# Designing a minibinder for a eukaryotic ADF-H domain-containing protein

The target is an ADF-H domain-containing protein from Eukaryota.

Target sequence: MASGVALTDECLNVYLDLQSKKKYRYILYKLSDDFKEIVVDFAAPRDDSEDVKEAYDEFCGKLFAAENAGQGRYGVFDVHYQVDSRELDKVVFITWVTDSLPIKQKMLYASSNKALRAKMTGIHTEIQCNDASDLKLENVIAKCRQKSYE

Starting binder: SNYIEKLLRIFEFLERLKKNGVPFKELFRILKAWLKREGIDGFSDEELKEILAFFRPTWEELEENRRRNQ

This is the structural model for those sequences.
Amino acid sequence: MASGVALTDECLNVYLDLQSKKKYRYILYKLSDDFKEIVVDFAAPRDDSEDVKEAYDEFCGKLFAAENAGQGRYGVFDVHYQVDSRELDKVVFITWVTDSLPIKQKMLYASSNKALRAKMTGIHTEIQCNDASDLKLENVIAKCRQKSYE
Amino acid sequence: SNYIEKLLRIFEFLERLKKNGVPFKELFRILKAWLKREGIDGFSDEELKEILAFFRPTWEELEENRRRNQ
């Protein structure tokens, strides 16, 4: 990729707080206004009393708001689901780039995910999401289950 | 969707052309021919030029380095 986008130390520290310390349910990242850096947009504290679906709906709402502002996002979500009698947690990395974005925004977000993703150990599933259908929780869980059998 | 997937395929193709030393001035013609061969539509000439402009700085740097090493 042609992008020279840099990461702030906060990006990695907040990710580790999610992945290792279970401090956050999800994190959103964005490109800075000058497009030179990836920065933390929001980090949602984990609330064990909250239904994971409700947290996921909040996460998607923020992605839709970014789209309405003509922007993409990167997301990390710790997805909880059941297979048979087992409960599983899988960390998912989402690139949110939609057809409605200006072409420069599409190019910057689509090309810069590699820089962020390369630093994140422990991601179970990486998903490119381009519209609301791609974000449906059942589809995300299906991808996590499919990846587990590879 | 299809548009973003096509855009990523274009990025991969352009990176291959850069690695192979293709001059920037040839890219528009080569990209259009490749898109036709692959059956990839949905990009106007203006959009293709914006895509190439996105890559121009790294291409110019590479061409400058080659000129300097002659």
């Amino acid at each position: 990729m042609a992008s020279g986008v840099a990461l702030t130390d906060e990006c990695l520290n907040v990710y580790l707080d999610l992945q290792s310390k279970k401090k956050y349910r999800y994190i959103l990242y964005k490109l800075s206004d000058d497009f030179k850096e990836i920065v933390v947009d929001f980090a949602a504290p984990r609330d064990d009393s909250e239904d994971v679906k409700e947290a996921y709906d909040e996460f998607c709402g923020k992605l839709f708001a970014a789209e309405n502002a003509g922007q993409g996002r990167y997301g990390v979500f710790d997805v909880h689901y059941q297979v048979d009698s087992r409960e599983l947690d899988k960390v998912v990395f989402i690139t949110w780039v939609t057809d409605s974005l200006p072409i420069k925004q599409k190019m910057l977000y689509a090309s810069s995910n590699k820089a962020l993703r390369a630093k994140m150990t422990g991601i179970h599933t990486e998903i490119q999401c381009n519209d609301a259908s791609d974000l449906k929780l059942e589809n995300v869980i299906a991808k996590c289950r499919q990846k587990s059998y590879e | 969707s299809n548009y973003i997937e096509k855009l990523l395929r274009i990025f991969e193709f352009l990176e291959r052309l850069k690695k192979n030393g293709v001059p920037f001035k040839e890219l528009f013609r080569i990209l259009k021919a490749w898109l036709k061969r692959e059956g990839i539509d949905g990009f106007s000439d203006e959009e293709l030029k914006e895509i190439l402009a996105f890559f121009r700085p790294t291409w110019e740097e590479l061409e400058e380095n080659r000129r300097r090493n002659q």

All structures and outcomes here come from computation, not from experiment.

## Leu7Met/Phe54Pro

The starting binder is the first incumbent, the design to beat. Its Leu7, in helix 1, rests on target Lys106 and Met107, and its Phe54, in helix 3, on target Met107 and Leu108. With both swapped, the candidate is predicted to bind worse. It cannot be placed reliably on the target. Proline may distort helix 3, though the two swaps are not separated.

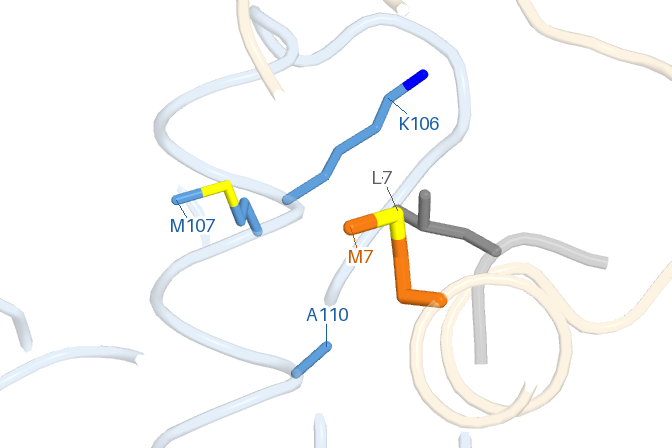
Leu7Met beside target Lys106, Met107 and Ala110, with the old side chain gray, the new one orange and target residues blue. These views use one predicted model apiece and draw its polar contacts as dashes; the discussion ignores those that don't recur across predictions.

## Phe54Leu/Thr58Val

Binder Phe54 covers target Met107 and Leu108, while binder Thr58 has no lasting partner. The modelled interface deteriorates. No dependable arrangement emerges; perhaps leucine, though hydrophobic, cannot replace the broad face of a ring.

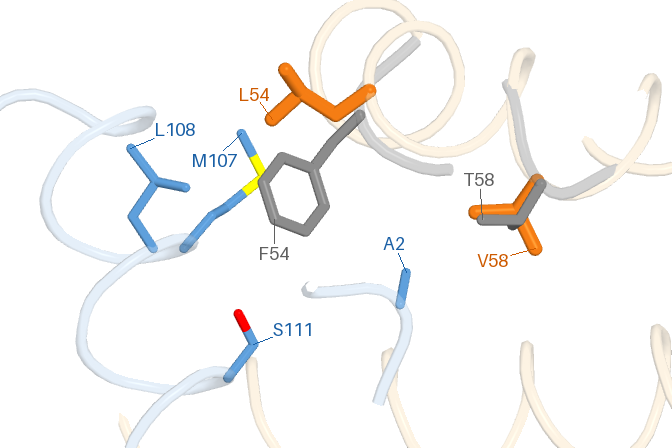
Phe54Leu/Thr58Val overlaid on the incumbent's pose, near target Ala2, Met107, Leu108 and Ser111.

## Leu8Arg/Phe11Arg

In binder helix 1, Leu8 touches target Ala110, and Phe11 touches target Met1, Met107 and Ser111. This candidate is less likely to bind, by the model. Its position is uncertain, plausibly because burying long, charged side chains against a largely nonpolar patch is costly.

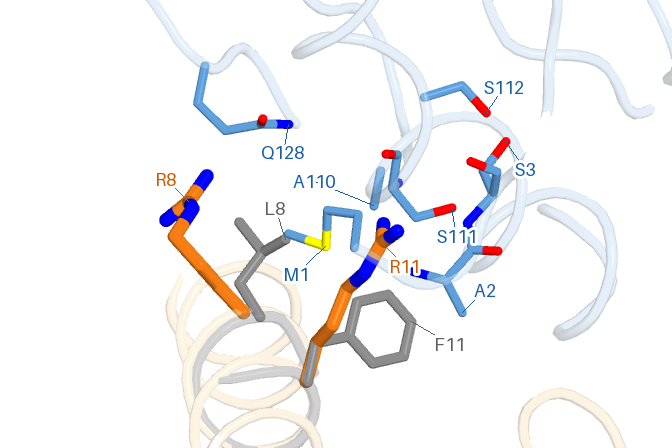
Leu8Arg/Phe11Arg overlaid on the incumbent's pose, near target Met1, Ala110 and Ser111.

## Leu8Arg/Ile51Thr

Binder Leu8 meets target Ala110, and binder Ile51, in helix 3, lies against target Ile103 and Met107. Predicted binding is worse. The complex is poorly defined, but both swaps add polarity where hydrophobic side chains probably suit the target helix.

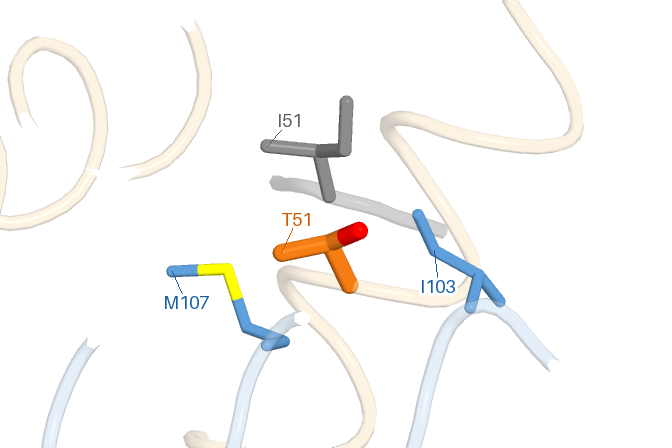
Ile51Thr beside target Ile103 and Met107.

## Asn2Ser/Ile4Tyr

Asn2, in the binder's opening loop, makes no stable contact, and Ile4, in helix 1, touches only target Val97. The modelled interface improves greatly, and this candidate becomes the incumbent.

The new Tyr4 spreads over target Thr95, Val97, Tyr109, Ala110 and Gln128, hydrogen bonding to target Asn113 and the backbone of Tyr109. Ser2 meets target Asn130. Elsewhere, the backbone of binder Tyr3 hydrogen bonds to target Asp99, and binder Phe54 gains target Ala2 and Ser111. Tyrosine plausibly helps by spanning the target's strands and helix with a ring that ends in a polar group, although Ser2 may share the credit.

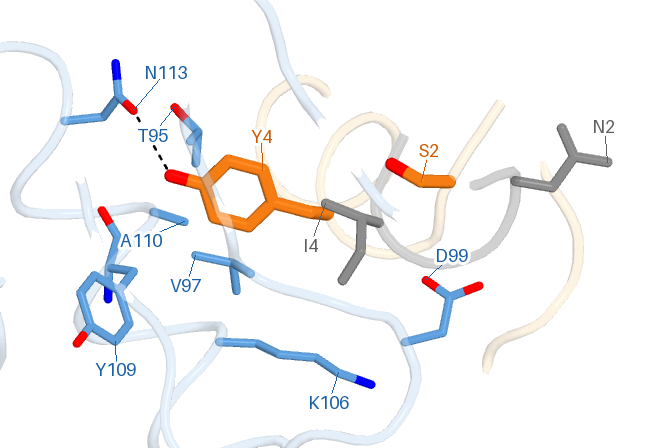
Asn2Ser/Ile4Tyr among target Thr95, Val97, Asp99, Tyr109, Ala110 and Asn113.

## Leu8Gln/Phe55Lys

Binder Leu8 sits on target Ala110, and binder Phe55 on target Ala2. The candidate is predicted to bind much worse. Gln8 keeps Ala110 and hydrogen bonds to target Asn113, while Lys55 finds no partner and binder Phe54 loses target Ala2 and Ser111. Binder Ser2 and Arg56 gain contacts, but these apparently do not repay the lost hydrophobic packing.

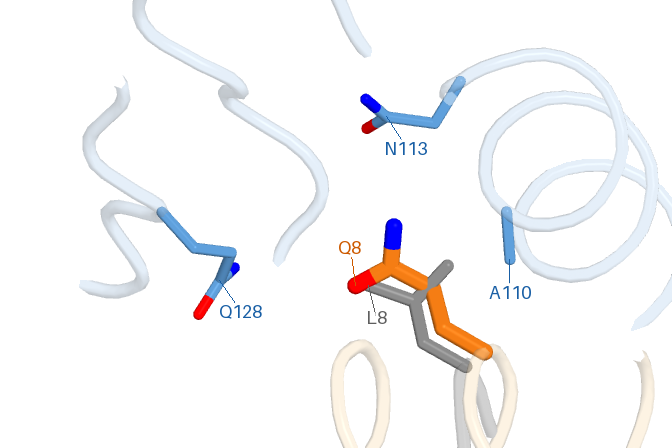
Leu8Gln beside target Ala110, Asn113 and Gln128.

## Ser2Arg/Leu8Trp

Binder Ser2 touches target Asn130, and binder Leu8 touches target Ala110. By the model, binding becomes far less likely. No trustworthy complex results. Tryptophan may be too bulky here, though this pair alone cannot show it.

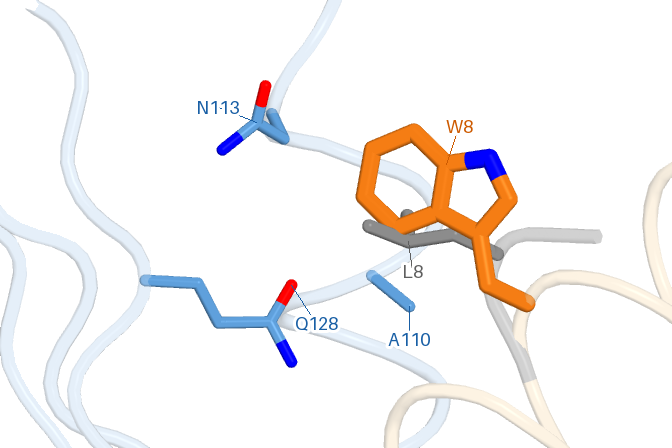
Leu8Trp beside target Ala110, Asn113 and Gln128.

## Glu5Ser/Ile51Thr/Phe54Asp

In the incumbent, Glu5 contacts target Gln128, Ile51 contacts target Met107, and Phe54 spans target Ala2, Ser3, Met107, Leu108 and Ser111. The modelled interface deteriorates sharply. The binder has no clear placement, possibly because helix 3 now offers polar and charged groups to the nonpolar Met107.

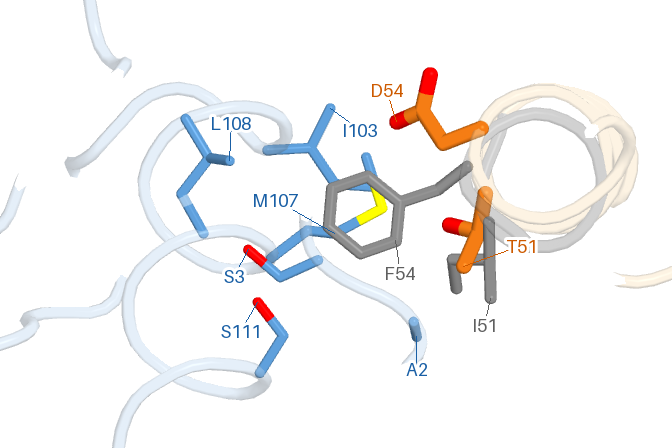
Ile51Thr/Phe54Asp overlaid on the incumbent's pose, near target Ile103, Met107, Leu108 and Ser111.

## Tyr4Asp/Glu15Met/Phe54Ile

Binder Tyr4 fills the site around target Tyr109, Glu15 grazes target Met1 and Ala2, and Phe54 covers the target's Met107 patch. Predicted binding is far worse. The geometry is unresolved, but removing both well-packed rings is a likely cause.

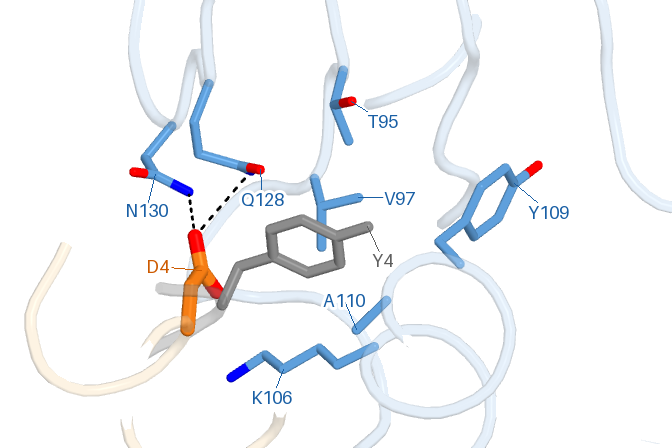
Tyr4Asp among target Thr95, Val97, Tyr109, Ala110 and Gln128.

## Tyr4Phe/Glu50Val/Phe54Arg

Binder Tyr4 hydrogen bonds to target Tyr109 and Asn113, Glu50 skims target Ile103 and Met107, and Phe54 lies across Met107 and its neighbours. The candidate is less likely to bind, by the model. Phe4 keeps the ring's packing but loses the hydrogen bonds, Val50 only brushes target Met107, and Arg54 retains Met107 alone. Both the missing hydroxyl and the reduced helix 3 packing may contribute.

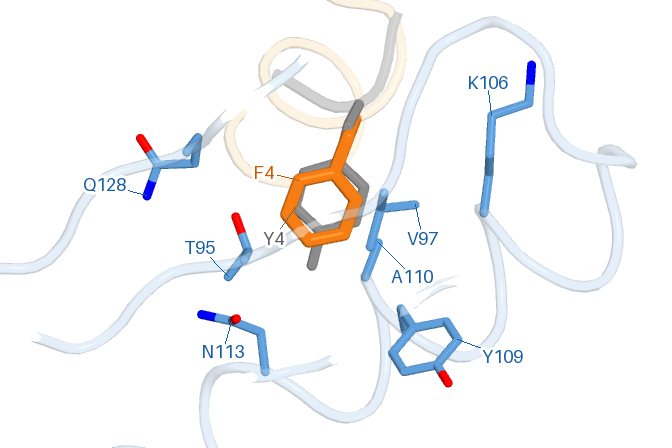
Tyr4Phe among target Thr95, Val97, Tyr109, Asn113 and Gln128.

## Tyr4Ser/Leu8Gln/Phe54Ile

Binder Tyr4, Leu8 and Phe54 sit at target Tyr109, Ala110 and Met107, respectively. The modelled interface deteriorates greatly. The binder shifts: Ser4 and Gln8 hardly reach the target, the hydrogen bond to target Asp99 disappears, and Ile54 lies on target Lys104, Met107 and Leu108. Other contacts form, but they seem unable to make up for the loosened start of helix 1.

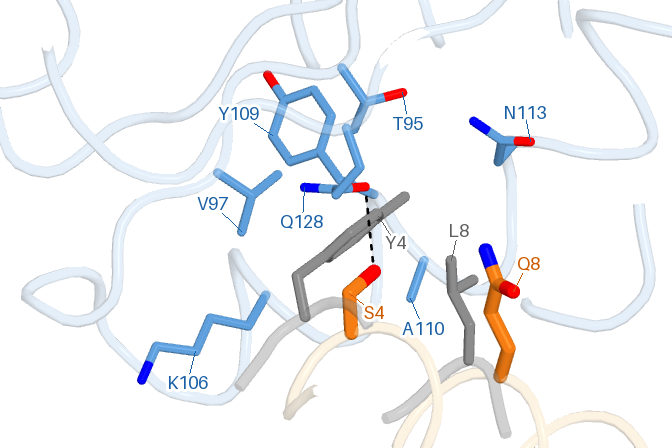
Tyr4Ser/Leu8Gln among target Val97, Tyr109, Ala110, Asn113 and Gln128.

## Ser2Arg/Glu5Ser

Binder Ser2 and Glu5 touch target Asn130 and Gln128, respectively. Predicted binding is essentially unchanged, so the incumbent stays. Arg2 forms a salt bridge with target Asp134, Ser5 scarcely reaches Gln128, and binder Phe54 loses target Ala2. Gains and losses may cancel, or these positions may matter little. Tolerance of Arg2 here points to tryptophan as the likelier problem in Ser2Arg/Leu8Trp.

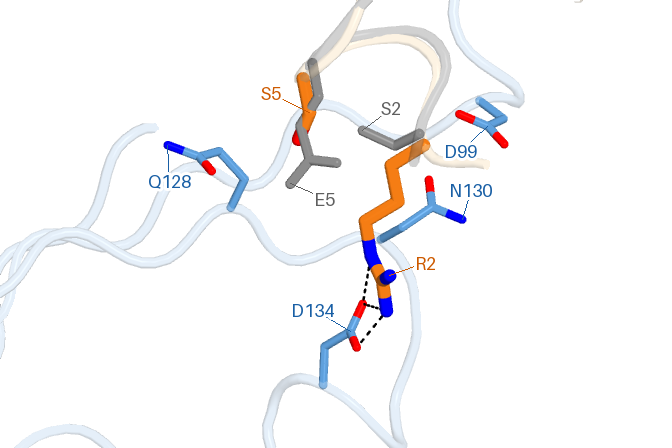
Ser2Arg/Glu5Ser near target Asp99, Gln128, Asn130 and Asp134.

## Tyr3Phe/Phe55Lys/Thr58Glu

Binder Tyr3 leans on target Ile103 and Lys106, with its backbone hydrogen bonded to target Asp99. Binder Phe55 and Thr58 both touch target Ala2. The candidate is predicted to bind better, and all three swaps pass into the new incumbent.

Phe3 preserves the tyrosine's contacts, so that hydroxyl appears dispensable. Glu58 still touches target Ala2, which binder Lys55 and Phe54 no longer do. These contacts do not explain the gain. However, the presence of Lys55 in an improved design casts suspicion on Gln8 in the earlier Leu8Gln/Phe55Lys.

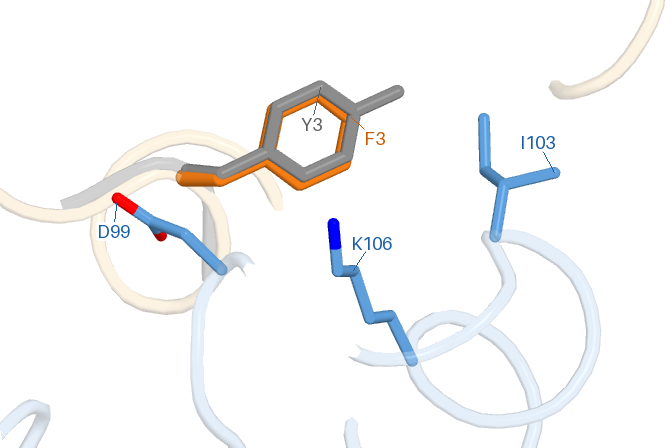
Tyr3Phe beside target Asp99, Ile103 and Lys106.

## Tyr4Val/Leu8Gln/Glu58Leu

In this incumbent, Tyr4 bridges the target's strands and helix, Leu8 contacts target Ala110, Asn113 and Gln128, and Glu58 meets target Ala2. Binding is far less likely, by the model. Val4 reaches only target Val97 and Gln128, while Gln8 and Leu58 make glancing contacts. Binder Ile51 gains target Ile103, probably too little to offset the thinner packing of helix 1.

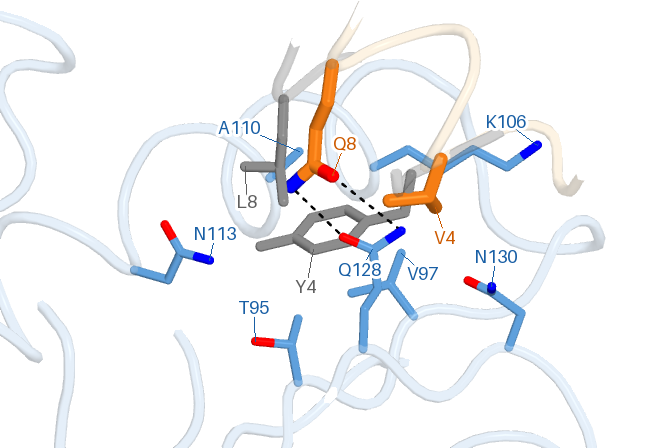
Tyr4Val/Leu8Gln among target Thr95, Val97, Ala110, Asn113 and Gln128.

## Tyr4Val/Leu8Gln

Binder Tyr4 and Leu8, which share target Ala110, Asn113 and Gln128, now change with Glu58 kept. The modelled interface again deteriorates sharply, so the loss does not require Glu58Leu. Val4 touches target Val97, Ala110 and Gln128, and Gln8 hydrogen bonds to the Ala110 backbone. Binder Ser2 loses target Asn130, and binder Phe3 its bond to target Asp99. Glutamine's new bond apparently cannot replace tyrosine's reach and hydroxyl.

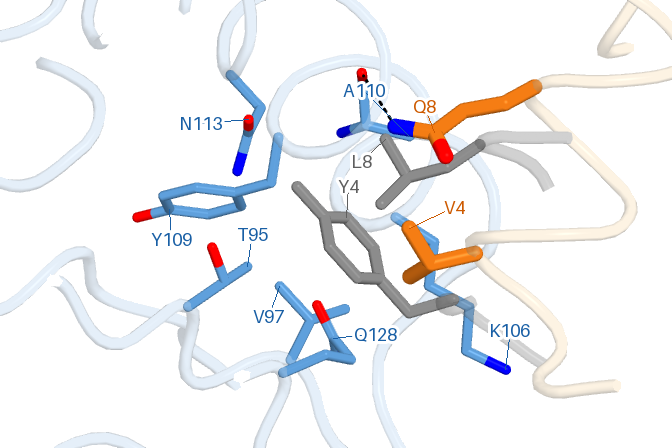
Tyr4Val/Leu8Gln among target Val97, Tyr109, Ala110, Asn113 and Gln128.

## Glu5Val/Leu8Phe/Phe54Met

Binder Glu5 and Leu8 both touch target Gln128, while Phe54 covers target Ser3, Met107, Leu108 and Ser111. The candidate is predicted to bind much worse. It settles into no convincing orientation. All the replacements are hydrophobic, which suggests that shape matters too.

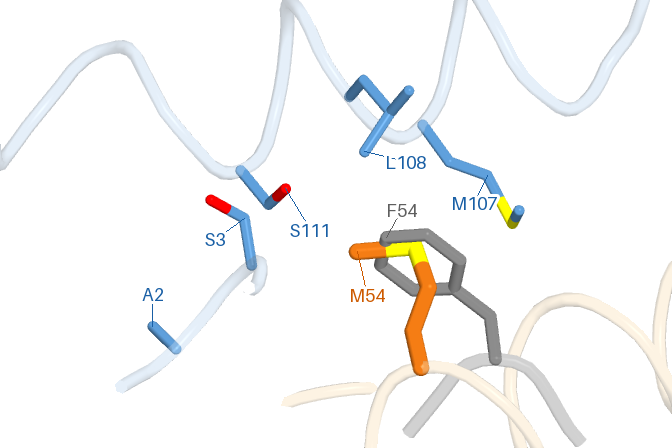
Phe54Met near target Ser3, Met107, Leu108 and Ser111.

## Leu8Met/Phe11Trp/Phe54Asn

Binder Leu8 and Phe11 share target Ala110, and binder Phe11 and Phe54 share target Met107 and Ser111. By the model, this candidate is far less likely to bind. Its contacts cannot be read reliably, but a larger ring at position 11 and a small polar group at 54 may disrupt this cluster.

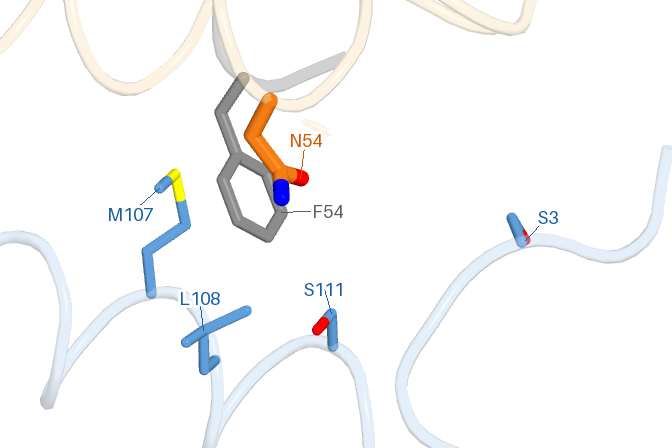
Phe54Asn near target Ser3, Met107, Leu108 and Ser111.

## Phe3Ala/Leu8Phe/Phe11Trp

Binder Phe3 rests on target Ile103 and Lys106, while Leu8 and Phe11 gather around target Ala110. The modelled interface deteriorates greatly. Ala3 keeps its backbone bond to target Asp99 but loses Ile103. Phe8 retains only target Ala110, Trp11 only target Ser111, and binder Tyr4 loses its bond to the target's Tyr109 backbone. The larger rings may keep helix 1 from seating closely.

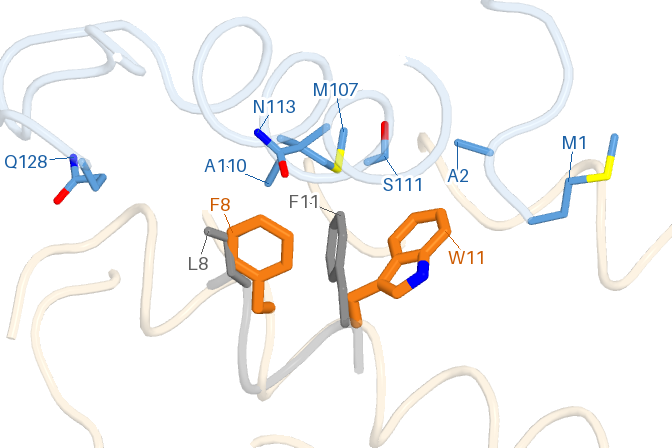
Leu8Phe/Phe11Trp near target Met107, Ala110, Ser111, Asn113 and Gln128.

## Tyr4Ala/Leu7Tyr/Phe54Ser

Binder Tyr4 lies against target Tyr109, Leu7 against target Lys106, Met107 and Ala110, and Phe54 across the target's Met107 patch. Predicted binding is far worse. No well-defined complex appears, plausibly because two anchoring rings are gone and the new tyrosine crowds the target helix.

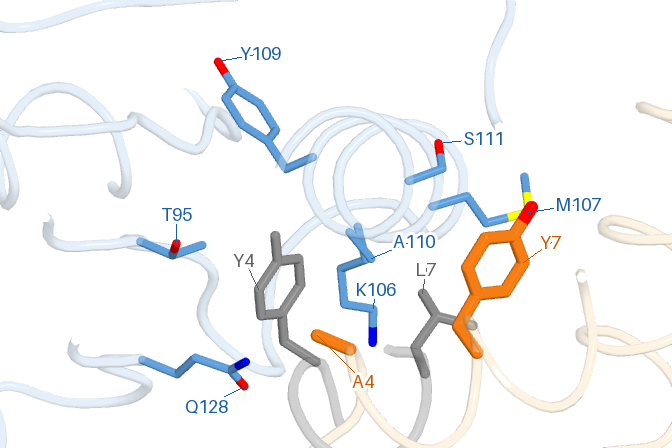
Tyr4Ala/Leu7Tyr among target Thr95, Lys106, Met107, Tyr109 and Ala110.

## The resulting design

The best design carries Asn2Ser/Tyr3Phe/Ile4Tyr/Phe55Lys/Thr58Glu. It is predicted to bind far better than the start, and its interface is modelled with confidence.

Final sequence: SSFYEKLLRIFEFLERLKKNGVPFKELFRILKAWLKREGIDGFSDEELKEILAFKRPEWEELEENRRRNQ

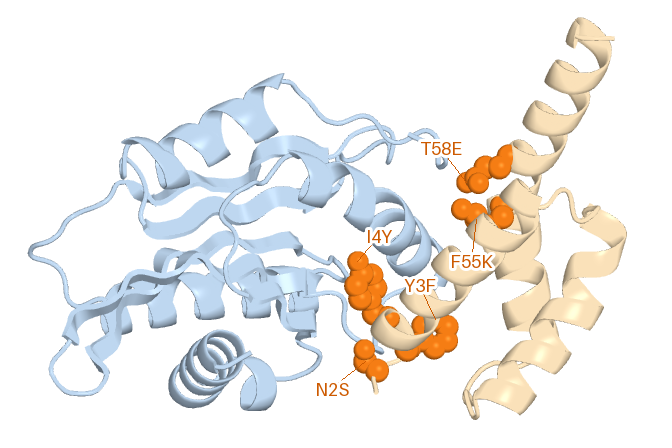
The whole final complex, with the target pale blue, the binder pale orange and side chains that differ from the start as orange spheres.

## What this target wants

The predictions favor a close hydrophobic fit along the target helix from Ile103 to Ser111. Binder Leu7, Leu8 and Phe11 supply it from helix 1, and Ile51 and Phe54 from helix 3, converging on target Met107 and Ala110. They also favor tyrosine at binder position 4, where the ring reaches the target's strands and the hydroxyl can bond to target Asn113 and the Tyr109 backbone. At binder position 3, phenylalanine suffices to cover target Ile103 and Lys106 while its backbone engages Asp99. Binder positions 2, 5, 55 and 58 accept polar or charged side chains.

The predictions disfavor small residues at binder position 4, polar or bulky ones at 8, arginine or tryptophan at 11, and every replacement tried for Leu7, Ile51 and Phe54. Because all swaps come in combinations, these preferences are inferences. Together they suggest that a new hydrogen bond helps when it comes with good packing, and is a poor trade when packing is lost.